User: A binder for this site has to satisfy two kinds of chemistry at once. The target's surface offers greasy leucines and phenylalanines, but acidic residues and a lysine sit close by, so a loop that suits one patch may leave charges unanswered in the other. The target is TusB from Gallibacterium, a subunit of a sulfur-relay complex, and the binder is a nanobody. Here are the two chains, each numbered sequentially.
Target, TusB: MFYTLSHHHYDPQQLQALIANIIEQDALLCWQDGVLLPIKYPTIFQPISHYYLLENDVVARDLLSYFSTQQTNFSLITLADLVKLTEEYHPQIGL
Starting nanobody: QVQLQESGGGLVQAGGSLRLSCAASGHTFGYLTRGWFRQAPGKEREFVGAIRISNGKTSYADSVKDRFTISRDNAKNTVYLEMNNLKPEDTAVYYCAAASIPPRRVRDESWYRYWGQGTQVTVSS

Backbone model:
């Protein structure tokens, strides 16, 4: 499955439950205001093996230098990369 | 932006060994895969091998399997290509590349977002 998180706030218990159930055939993207979630909930995002942030939304919020100092269980991706993710992971579930 | 720089190319006799390095700089966020590709004169660029940065898992083209080894040093953001038992047909410009997403087609160069300038390897007979 391809999970996308677009809001700056989710119930932390529900967010933790989602991340704990991510498996190898799943992908997780934080985009739009969702790029703030790893900053707001760092302990929730720490154990995930890998997740994605849309680079445009990170840059638009002046967060590039913040994320450059973090431990790297994430990748910044372009819109072209996002198209590839939607081709490889399905269905897409926007939360 | 990520910048990739290859080094360690040169002239070597057939049967010899060479180690290439690929250092990453800039915003070196957790890229999933580093790849090595090569292009011989008059030929299309071809896959050599790749390493997944998170777990060290490697993949190789059949033509280089058992002769080439890819390794990593995550502290230096560097991957290595150790080439042994070199043959004249290994003569090429060698490129390192990086993919931002988990490549289902690790051998397909279109999955790699960032590329180095290349380093020449020449194997004399």
């Amino acid at each position: 499955m391809f999970y996308t998180l677009s809001h700056h706030h989710y119930d932390p218990q529900q967010l933790q439950a989602l991340i704990a159930n991510i498996i190898e055939q799943d992908a997780l993207l934080c985009w739009q205001d969702g790029v703030l979630l790893p900053i707001k909930y760092p302990t929730i995002f720490q154990p995930i093996s890998h997740y994605y942030l849309l680079e445009n939304d990170v840059v638009a919020r002046d967060l590039l230098s913040y994320f450059s100092t973090q431990q790297t269980n994430f990748s910044l991706i372009t819109l072209a990369d996002l198209v590839k993710l939607t081709e490889e992971y399905h269905p897409q579930i926007g939360l | 932006q990520v910048q990739l720089q290859e080094s360690g190319g040169g002239l070597v006799q057939a049967g010899g060994s060479l180690r290439l390095s690929c250092a990453a700089s800039g915003h070196t966020f957790g890229y999933l895969t580093r790849g090595w590709f090569r292009q011989a004169p008059g030929k299309e660029r071809e896959f050599v091998g790749a390493i997944r940065i998170s777990n060290g898992k490697t993949s190789y083209a059949d033509s280089v399997k058992d002769r080439f080894t890819i390794s990593r040093d995550n502290a230096k953001n560097t991957v290595y290509l150790e080439m042994n038992n070199l043959k004249p047909e290994d003569t090429a410009v060698y490129y390192c590349a990086a993919a931002s997403i988990p490549p289902r087609r690790v051998r397909d160069e279109s999955w790699y977002r960032y590329w180095g300038q290349g380093t020449q390897v020449t194997v004399s007979s």

Expert: One caution first: the structures are models, so every effect on binding described here is a computed expectation, not a measurement. For the starting nanobody, the modelling settles on no reliable placement, so there are no trustworthy contacts to describe yet.

User: Take Pro102, in the middle of the binder's CDR3 loop. What does Pro102Leu do?

Expert: Predicted affinity increases by a large margin, and Pro102Leu becomes the template. The binder now has a credible placement: Leu102 lies against the target's His50, and its backbone hydrogen-bonds to the target's Tyr52. Leucine's mid-sized, flexible greasy side chain probably suits this spot better than rigid proline, though the start offers no contacts for comparison.

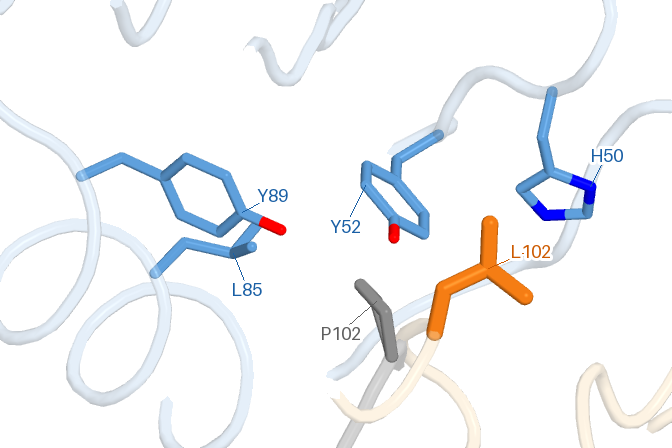
Close-up of Pro102Leu near the target's His50, Tyr52, Leu85 and Tyr89, with the old side chain gray, the new one orange and the target blue. These views use one predicted model apiece and draw its polar contacts as dashes; the text counts only contacts that most of the models share.

User: Near the end of CDR3, Tyr114 just grazes the target's Thr78. What about Tyr114Asn?

Expert: This variant is far inferior by the score, so the template stays. Asn114 has no lasting contact with the target, and binder His27, over in CDR1, no longer rests on the target's Leu64. Asparagine is smaller and lacks the aromatic ring, which may matter, but the loss of one light contact hardly explains so large a drop.

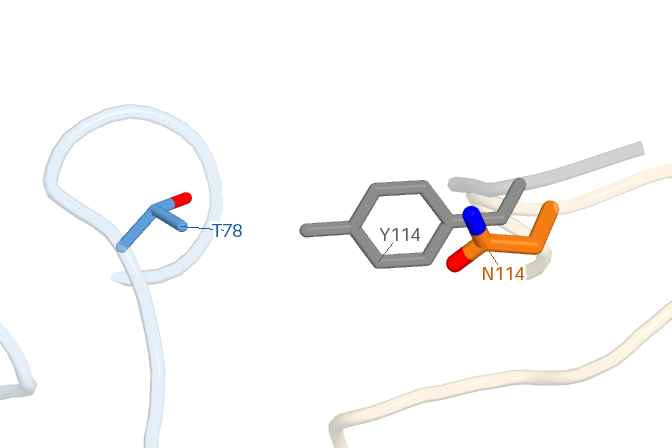
Close-up of Tyr114Asn beside the target's Thr78.

User: In CDR1, Phe29 sits among the target's Leu64, Phe67, Ser68, Phe74 and Leu76. Does Phe29Ile change the prediction?

Expert: Predicted affinity is essentially unchanged, and the template is kept. Ile29 still covers Phe67, Ser68, Phe74 and Leu76 but gives up Leu64, while binder Arg105 comes close to the target's Lys84, a pairing of like charges. Presumably the pocket mainly asks for a greasy side chain, which both residues supply.

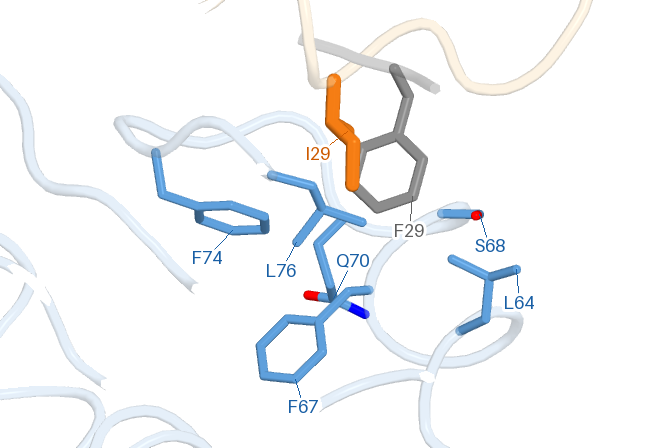
Close-up of Phe29Ile with the target's Leu64, Phe67, Ser68, Gln70, Phe74 and Leu76.

User: Now a double replacement, Arg52Thr/Ser100Gly. Arg52, in CDR2, has no lasting contact; Ser100, in CDR3, hydrogen-bonds to the target's Asp81 and, through its backbone, to Ser75.

Expert: Predicted affinity decreases sharply, and the model no longer finds a dependable placement. The template remains. Glycine has no side chain with which to keep the Asp81 bond, a likely part of the problem, but the two replacements came together and their effects can't be separated.

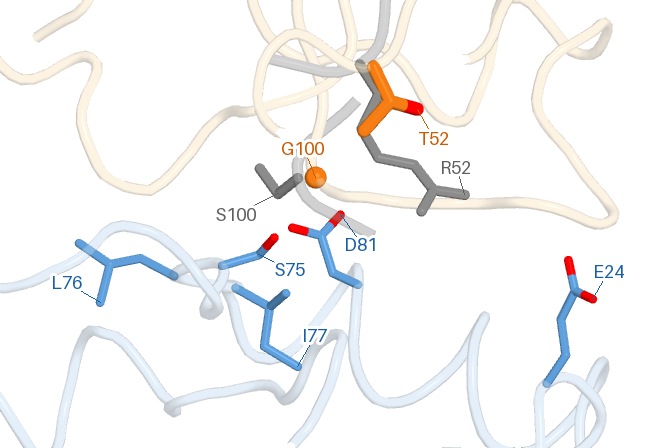
Close-up of Ser100Gly and Arg52Thr, with the target's Glu24, Ser75, Leu76, Ile77 and Asp81.

User: Leu32, at the end of CDR1, makes no steady contact. Would Leu32Trp, a much larger aromatic residue, fill the space?

Expert: It is inferior by the score, and the template stands. Trp32 gains only a glancing touch on the target's Ser75. Its bulk is probably more than this position can use.

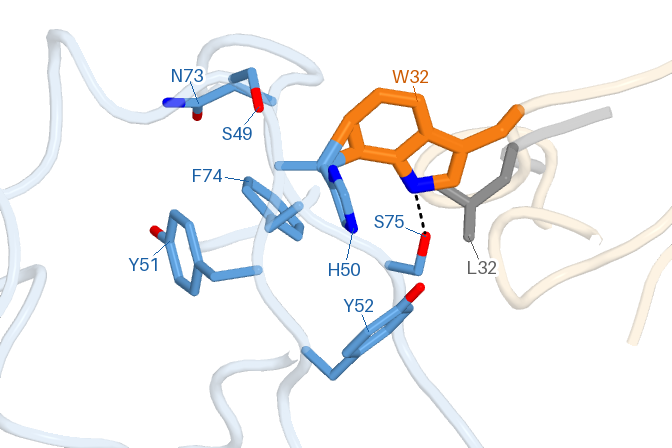
Close-up of Leu32Trp near the target's Ser49, His50, Tyr51, Tyr52, Asn73, Phe74 and Ser75.

User: And Leu32His, which is polar and smaller than tryptophan?

Expert: Predicted affinity falls much further than with tryptophan, and the template is unchanged. The binder loses its reliable placement, so there are no new contacts to read. Because Leu32 touched nothing steadily, the contacts don't explain the size of the drop.

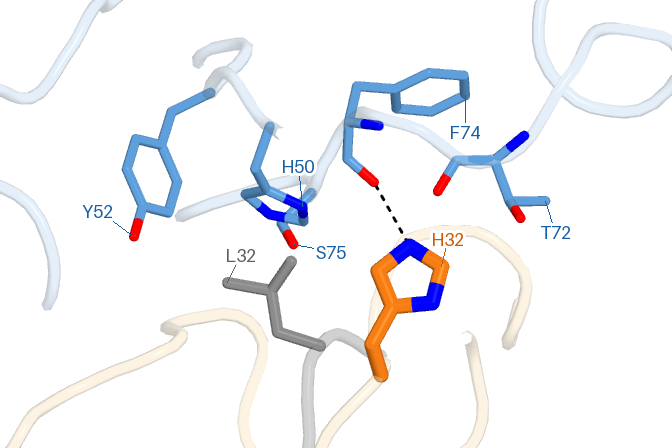
Close-up of Leu32His near the target's His50, Tyr52, Thr72, Phe74 and Ser75.

User: Back to CDR3, where Leu102 leans on the target's His50 and its backbone bonds to Tyr52. What happens with Leu102Trp?

Expert: The variant is far inferior by the score; Leu102 stays in the template. With tryptophan the modelled placement becomes unreliable, so neither contact can be counted on. The side chain is likely too large for the room beside His50.

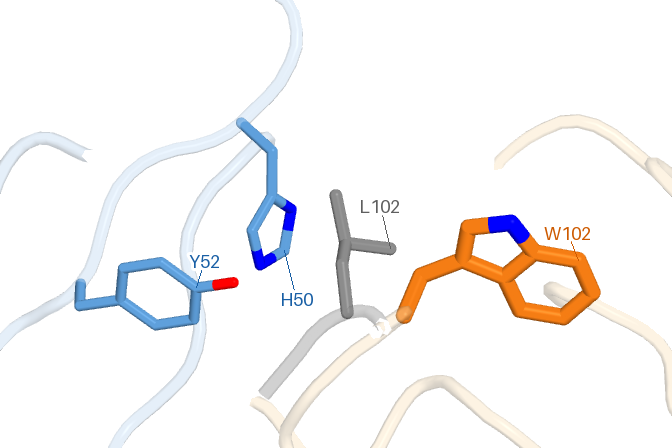
Close-up of Leu102Trp beside the target's His50 and Tyr52.

User: Phenylalanine is greasy too, and less bulky than tryptophan. How does Leu102Phe do?

Expert: Predicted affinity again drops by a wide margin, and the template holds. Phe102 keeps the backbone hydrogen bond to Tyr52 but loses the contact with His50. So greasiness alone doesn't seem to be enough here; size or shape probably counts as well.

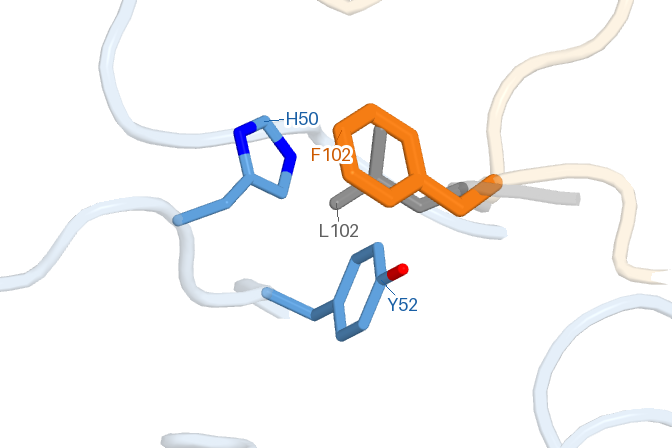
Close-up of Leu102Phe beside the target's His50 and Tyr52.

User: Arg113, late in CDR3, lightly meets the target's Thr78, Ala80 and Asp81. Arg113Lys preserves the positive charge. Does it preserve the prediction?

Expert: No, the variant is inferior by the score, and the template is retained. Locally Lys113 looks good, with a hydrogen bond to Thr78 and a salt bridge to Asp81. Elsewhere, though, the binder loses Ser100's backbone bond to Ser75 and Ser110's hydrogen bond to Lys84. Those losses may outweigh the local gain.

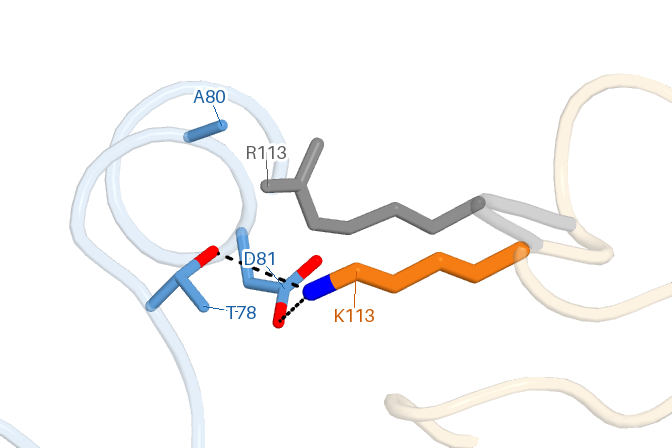
Close-up of Arg113Lys near the target's Thr78, Ala80 and Asp81.

User: Next to Leu102 is Ile101, lying against the target's Tyr52, Lys84 and Leu85. What does Ile101Arg do?

Expert: It lowers predicted affinity drastically, so the template keeps isoleucine. No trustworthy placement survives. A charged side chain is probably a poor substitute for a greasy one against Leu85, and it would also bring positive charge towards Lys84.

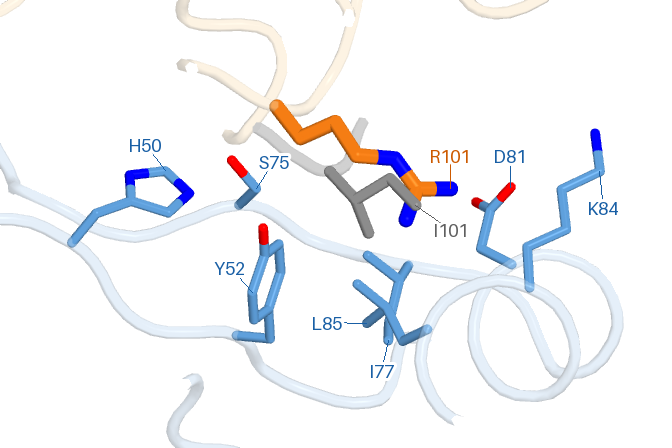
Close-up of Ile101Arg near the target's His50, Tyr52, Ser75, Ile77, Asp81, Lys84 and Leu85.

User: Position 32 again, this time going small: Leu32Ala.

Expert: This one is superior by the score, and Leu32Ala joins the template. Ala32 makes light contact with the target's His50 and Ser75, where Leu32 had nothing steady. Arg105 also moves near Lys84, an unfavorable like-charge approach that evidently doesn't cancel the gain. A small side chain seems to suit this position.

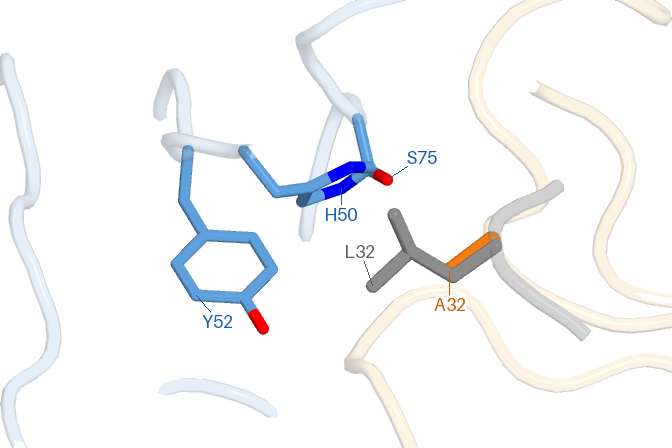
Close-up of Leu32Ala near the target's His50, Tyr52 and Ser75.

User: On that updated template, try Ile101His. It is polar, but less strongly charged than arginine.

Expert: Predicted affinity collapses here too, and the template stays put. As with arginine, the modelling yields no reliable placement, and Ile101's contacts with Tyr52, Lys84 and Leu85 can't be relied on. Both failures fit a need for a greasy side chain.

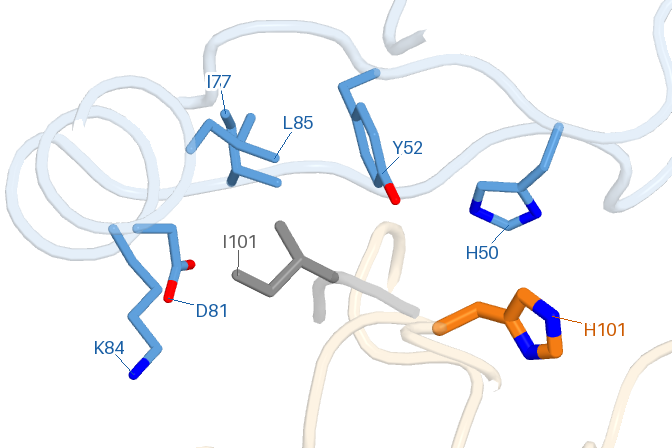
Close-up of Ile101His, laid onto the earlier design's pose, with the target's His50, Tyr52, Ile77, Asp81, Lys84 and Leu85.

User: Next, Arg104Met/Arg113Leu, which removes two positive charges from CDR3. In this template Arg104 hydrogen-bonds to the backbone of the target's Glu88 and rests on Tyr89; Arg113 lies along Ala80 and Asp81, with a salt bridge to Asp81.

Expert: The pair is inferior by the score, and both arginines remain. Met104 keeps Tyr89 but not the Glu88 bond; Leu113 keeps its packing but not the salt bridge. Ile101 gains contact with Asp81, and Arg105 moves away from Lys84, yet neither rescues the variant. Lost polar contacts are a likely cause, but the share of each replacement is unknown.

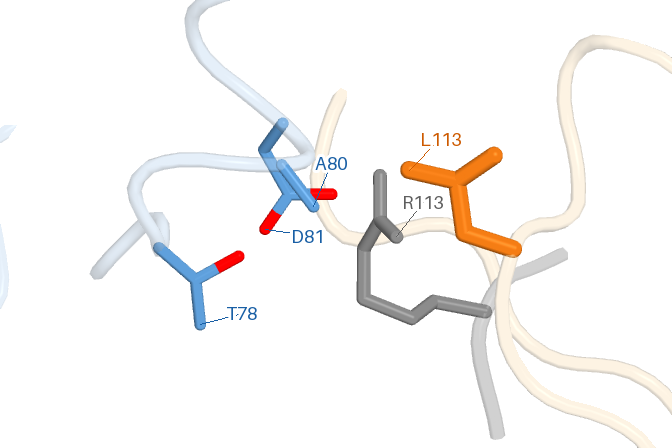
Close-up of Arg113Leu near the target's Thr78, Ala80 and Asp81.

User: What about Arg113Lys by itself, now that the template carries Ala32?

Expert: It is inferior once more, so Arg113 stays. Lys113 holds the Asp81 salt bridge and adds a hydrogen bond to Thr78, but no longer lies along Ala80 and Asp81. The like-charge approach of Arg105 to Lys84 also disappears, without compensating. Arginine's larger head group may serve this spot better than charge alone.

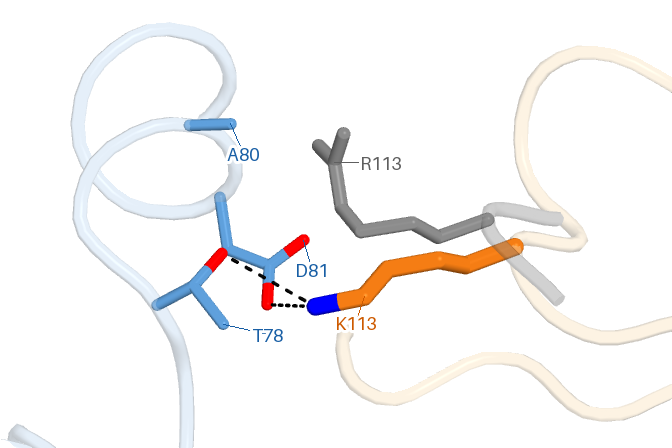
Close-up of Arg113Lys on the updated template, with the target's Thr78, Ala80 and Asp81.

User: Gly30, in CDR1, only skims the target's Ser75 and Leu76. How does Gly30Pro fare?

Expert: There is no real change in predicted affinity, and glycine is kept. Pro30 settles against Thr72 instead. His27 loses its hydrogen bond to Glu55, while Arg105 and Lys84 no longer crowd each other; these shifts may roughly offset.

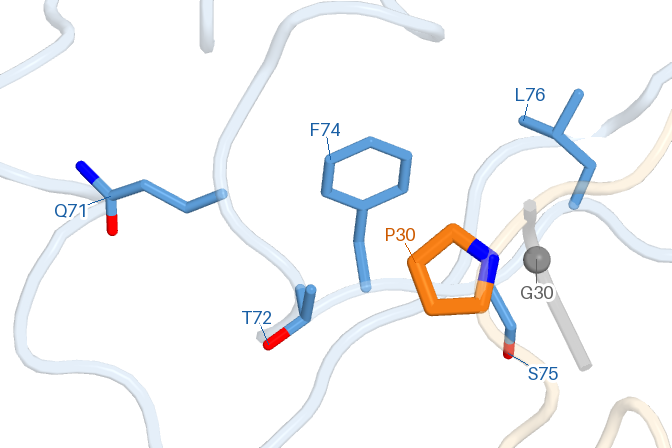
Close-up of Gly30Pro near the target's Gln71, Thr72, Phe74, Ser75 and Leu76.

User: Then a neighboring pair, Gly30Thr/Tyr31His. Tyr31 has only a slight contact with Ser75.

Expert: By the score this variant is level with the template, which therefore stays. Thr30 rests on Leu76, and His31 touches Ser75 as lightly as tyrosine did. Little changes at the interface, in keeping with the flat result.

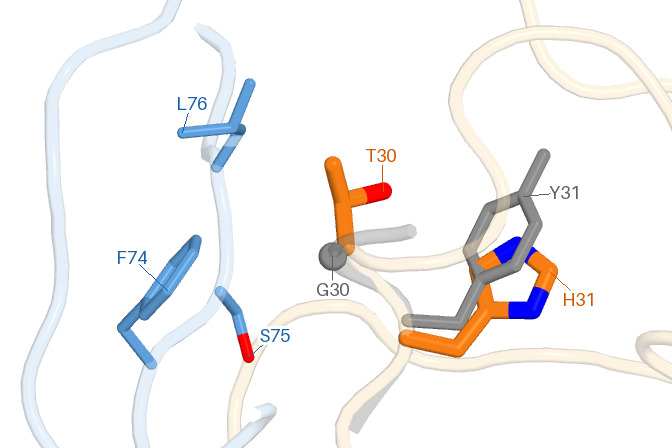
Close-up of Gly30Thr and Tyr31His near the target's Phe74, Ser75 and Leu76.

User: Another pair: Tyr31Ile/Arg104Pro. The second would give up Arg104's hydrogen bond to the backbone of Glu88 and its contact with Tyr89.

Expert: Predicted affinity increases, and both replacements enter the template. Ile31 still just grazes Ser75, and Pro104 lies against Glu88. The gains are elsewhere: a backbone-to-backbone hydrogen bond between Gly30 and Leu76, one from Arg52 to the backbone of Ser49, and contact of Ser100 with Ile77. Ile101 leaves Tyr52 and Lys84, and Arg105 no longer crowds Lys84. The loops have probably resettled, but neither replacement can claim the credit alone.

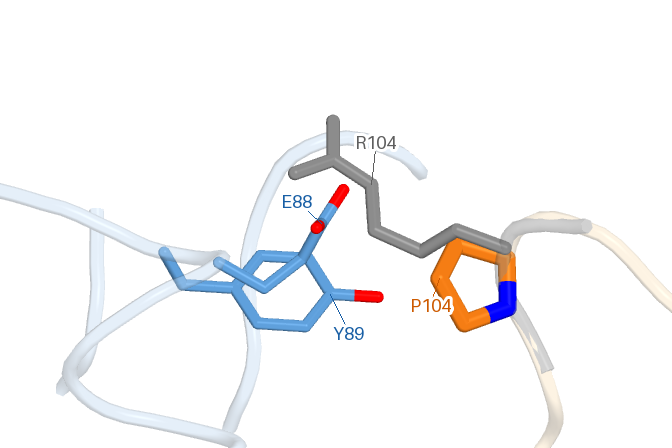
Close-up of Arg104Pro near the target's Glu88 and Tyr89.

User: In this template, Arg105 of CDR3 forms a salt bridge with the target's Glu88. Does Arg105Lys, with the same charge, do the same job?

Expert: It is inferior by the score, and arginine stays. Lys105 merely grazes Glu88, and the salt bridge is gone. Lysine's smaller head group probably makes a weaker partner here.

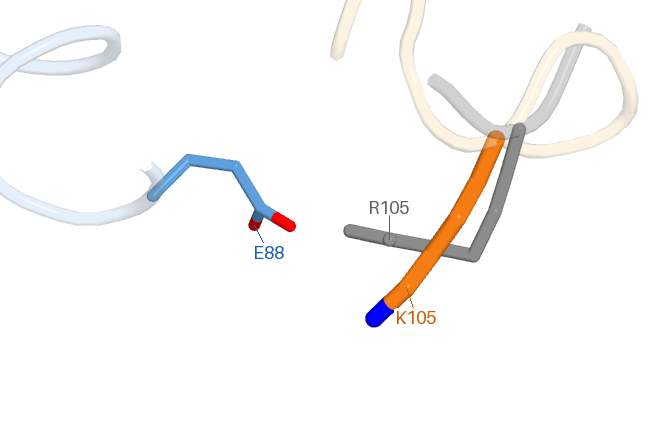
Close-up of Arg105Lys beside the target's Glu88.

User: And Gly30Ser, now that Gly30 shares a backbone-to-backbone hydrogen bond with Leu76?

Expert: Predicted affinity decreases, so glycine remains. Ser30 rests on Leu76 but loses that hydrogen bond, which plausibly accounts for the drop. Proline and threonine were neutral here on the earlier template, where this bond was not present.

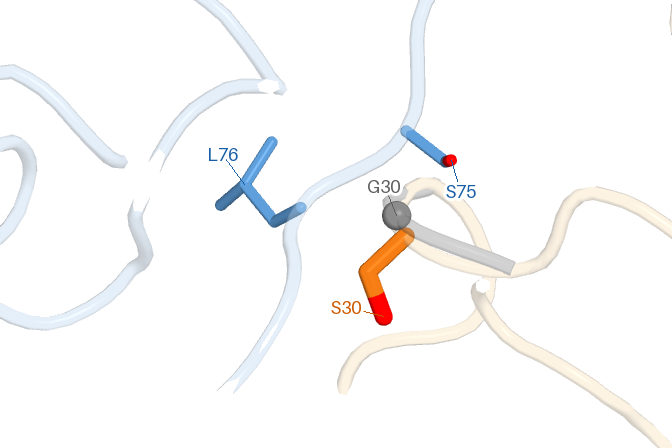
Close-up of Gly30Ser near the target's Ser75 and Leu76.

User: Which design comes out best overall, and what does it carry?

Expert: The best is the current template, with Pro102Leu, Leu32Ala and Tyr31Ile/Arg104Pro. It is far superior to the start by the score, though its modelled interface earns only moderate confidence.
Best design: QVQLQESGGGLVQAGGSLRLSCAASGHTFGIATRGWFRQAPGKEREFVGAIRISNGKTSYADSVKDRFTISRDNAKNTVYLEMNNLKPEDTAVYYCAAASILPPRVRDESWYRYWGQGTQVTVSS

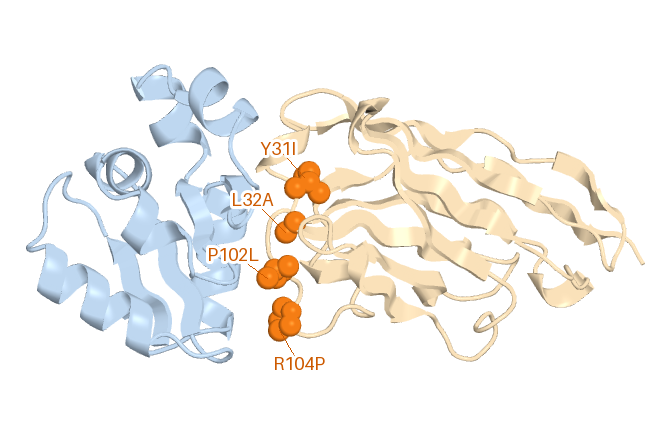
The whole final complex, with the target pale blue, the binder pale orange and the side chains that differ from the start shown as orange spheres.

User: So what does this target want from a binder?

Expert: The predictions favor a greasy center in CDR3 with arginines around it. Position 101 should stay greasy to meet Leu85, since arginine and histidine both fail badly. Position 102 favors leucine beside His50; proline, phenylalanine and tryptophan all do much worse. Towards the acidic residues, arginine is preferred over lysine: Arg113 for Asp81, and Arg105 for Glu88. A positive charge alone is not enough at either position.

In CDR1, position 29 needs a greasy side chain for the patch around Phe67 and Leu76, and phenylalanine and isoleucine serve about equally. Position 32 favors small alanine over leucine, tryptophan or histidine. Glycine is the safe choice at 30 once its backbone bonds to Leu76.

Some lessons are less certain. Tyr114 is best kept, although its contacts don't show why. Arg52 and Ser100 shouldn't be replaced together by threonine and glycine, but which loss matters more is unresolved. Ile31 and Pro104 help as a pair, with their separate effects unknown. His27, near Glu55 and Leu64, and Trp111, against Lys84 and Glu88, also contribute modelled contacts, but no variant tests them.

Above all, the predictions warn against polar side chains at 101, bulky aromatics at 102 or 32, and assuming that lysine can stand in for arginine.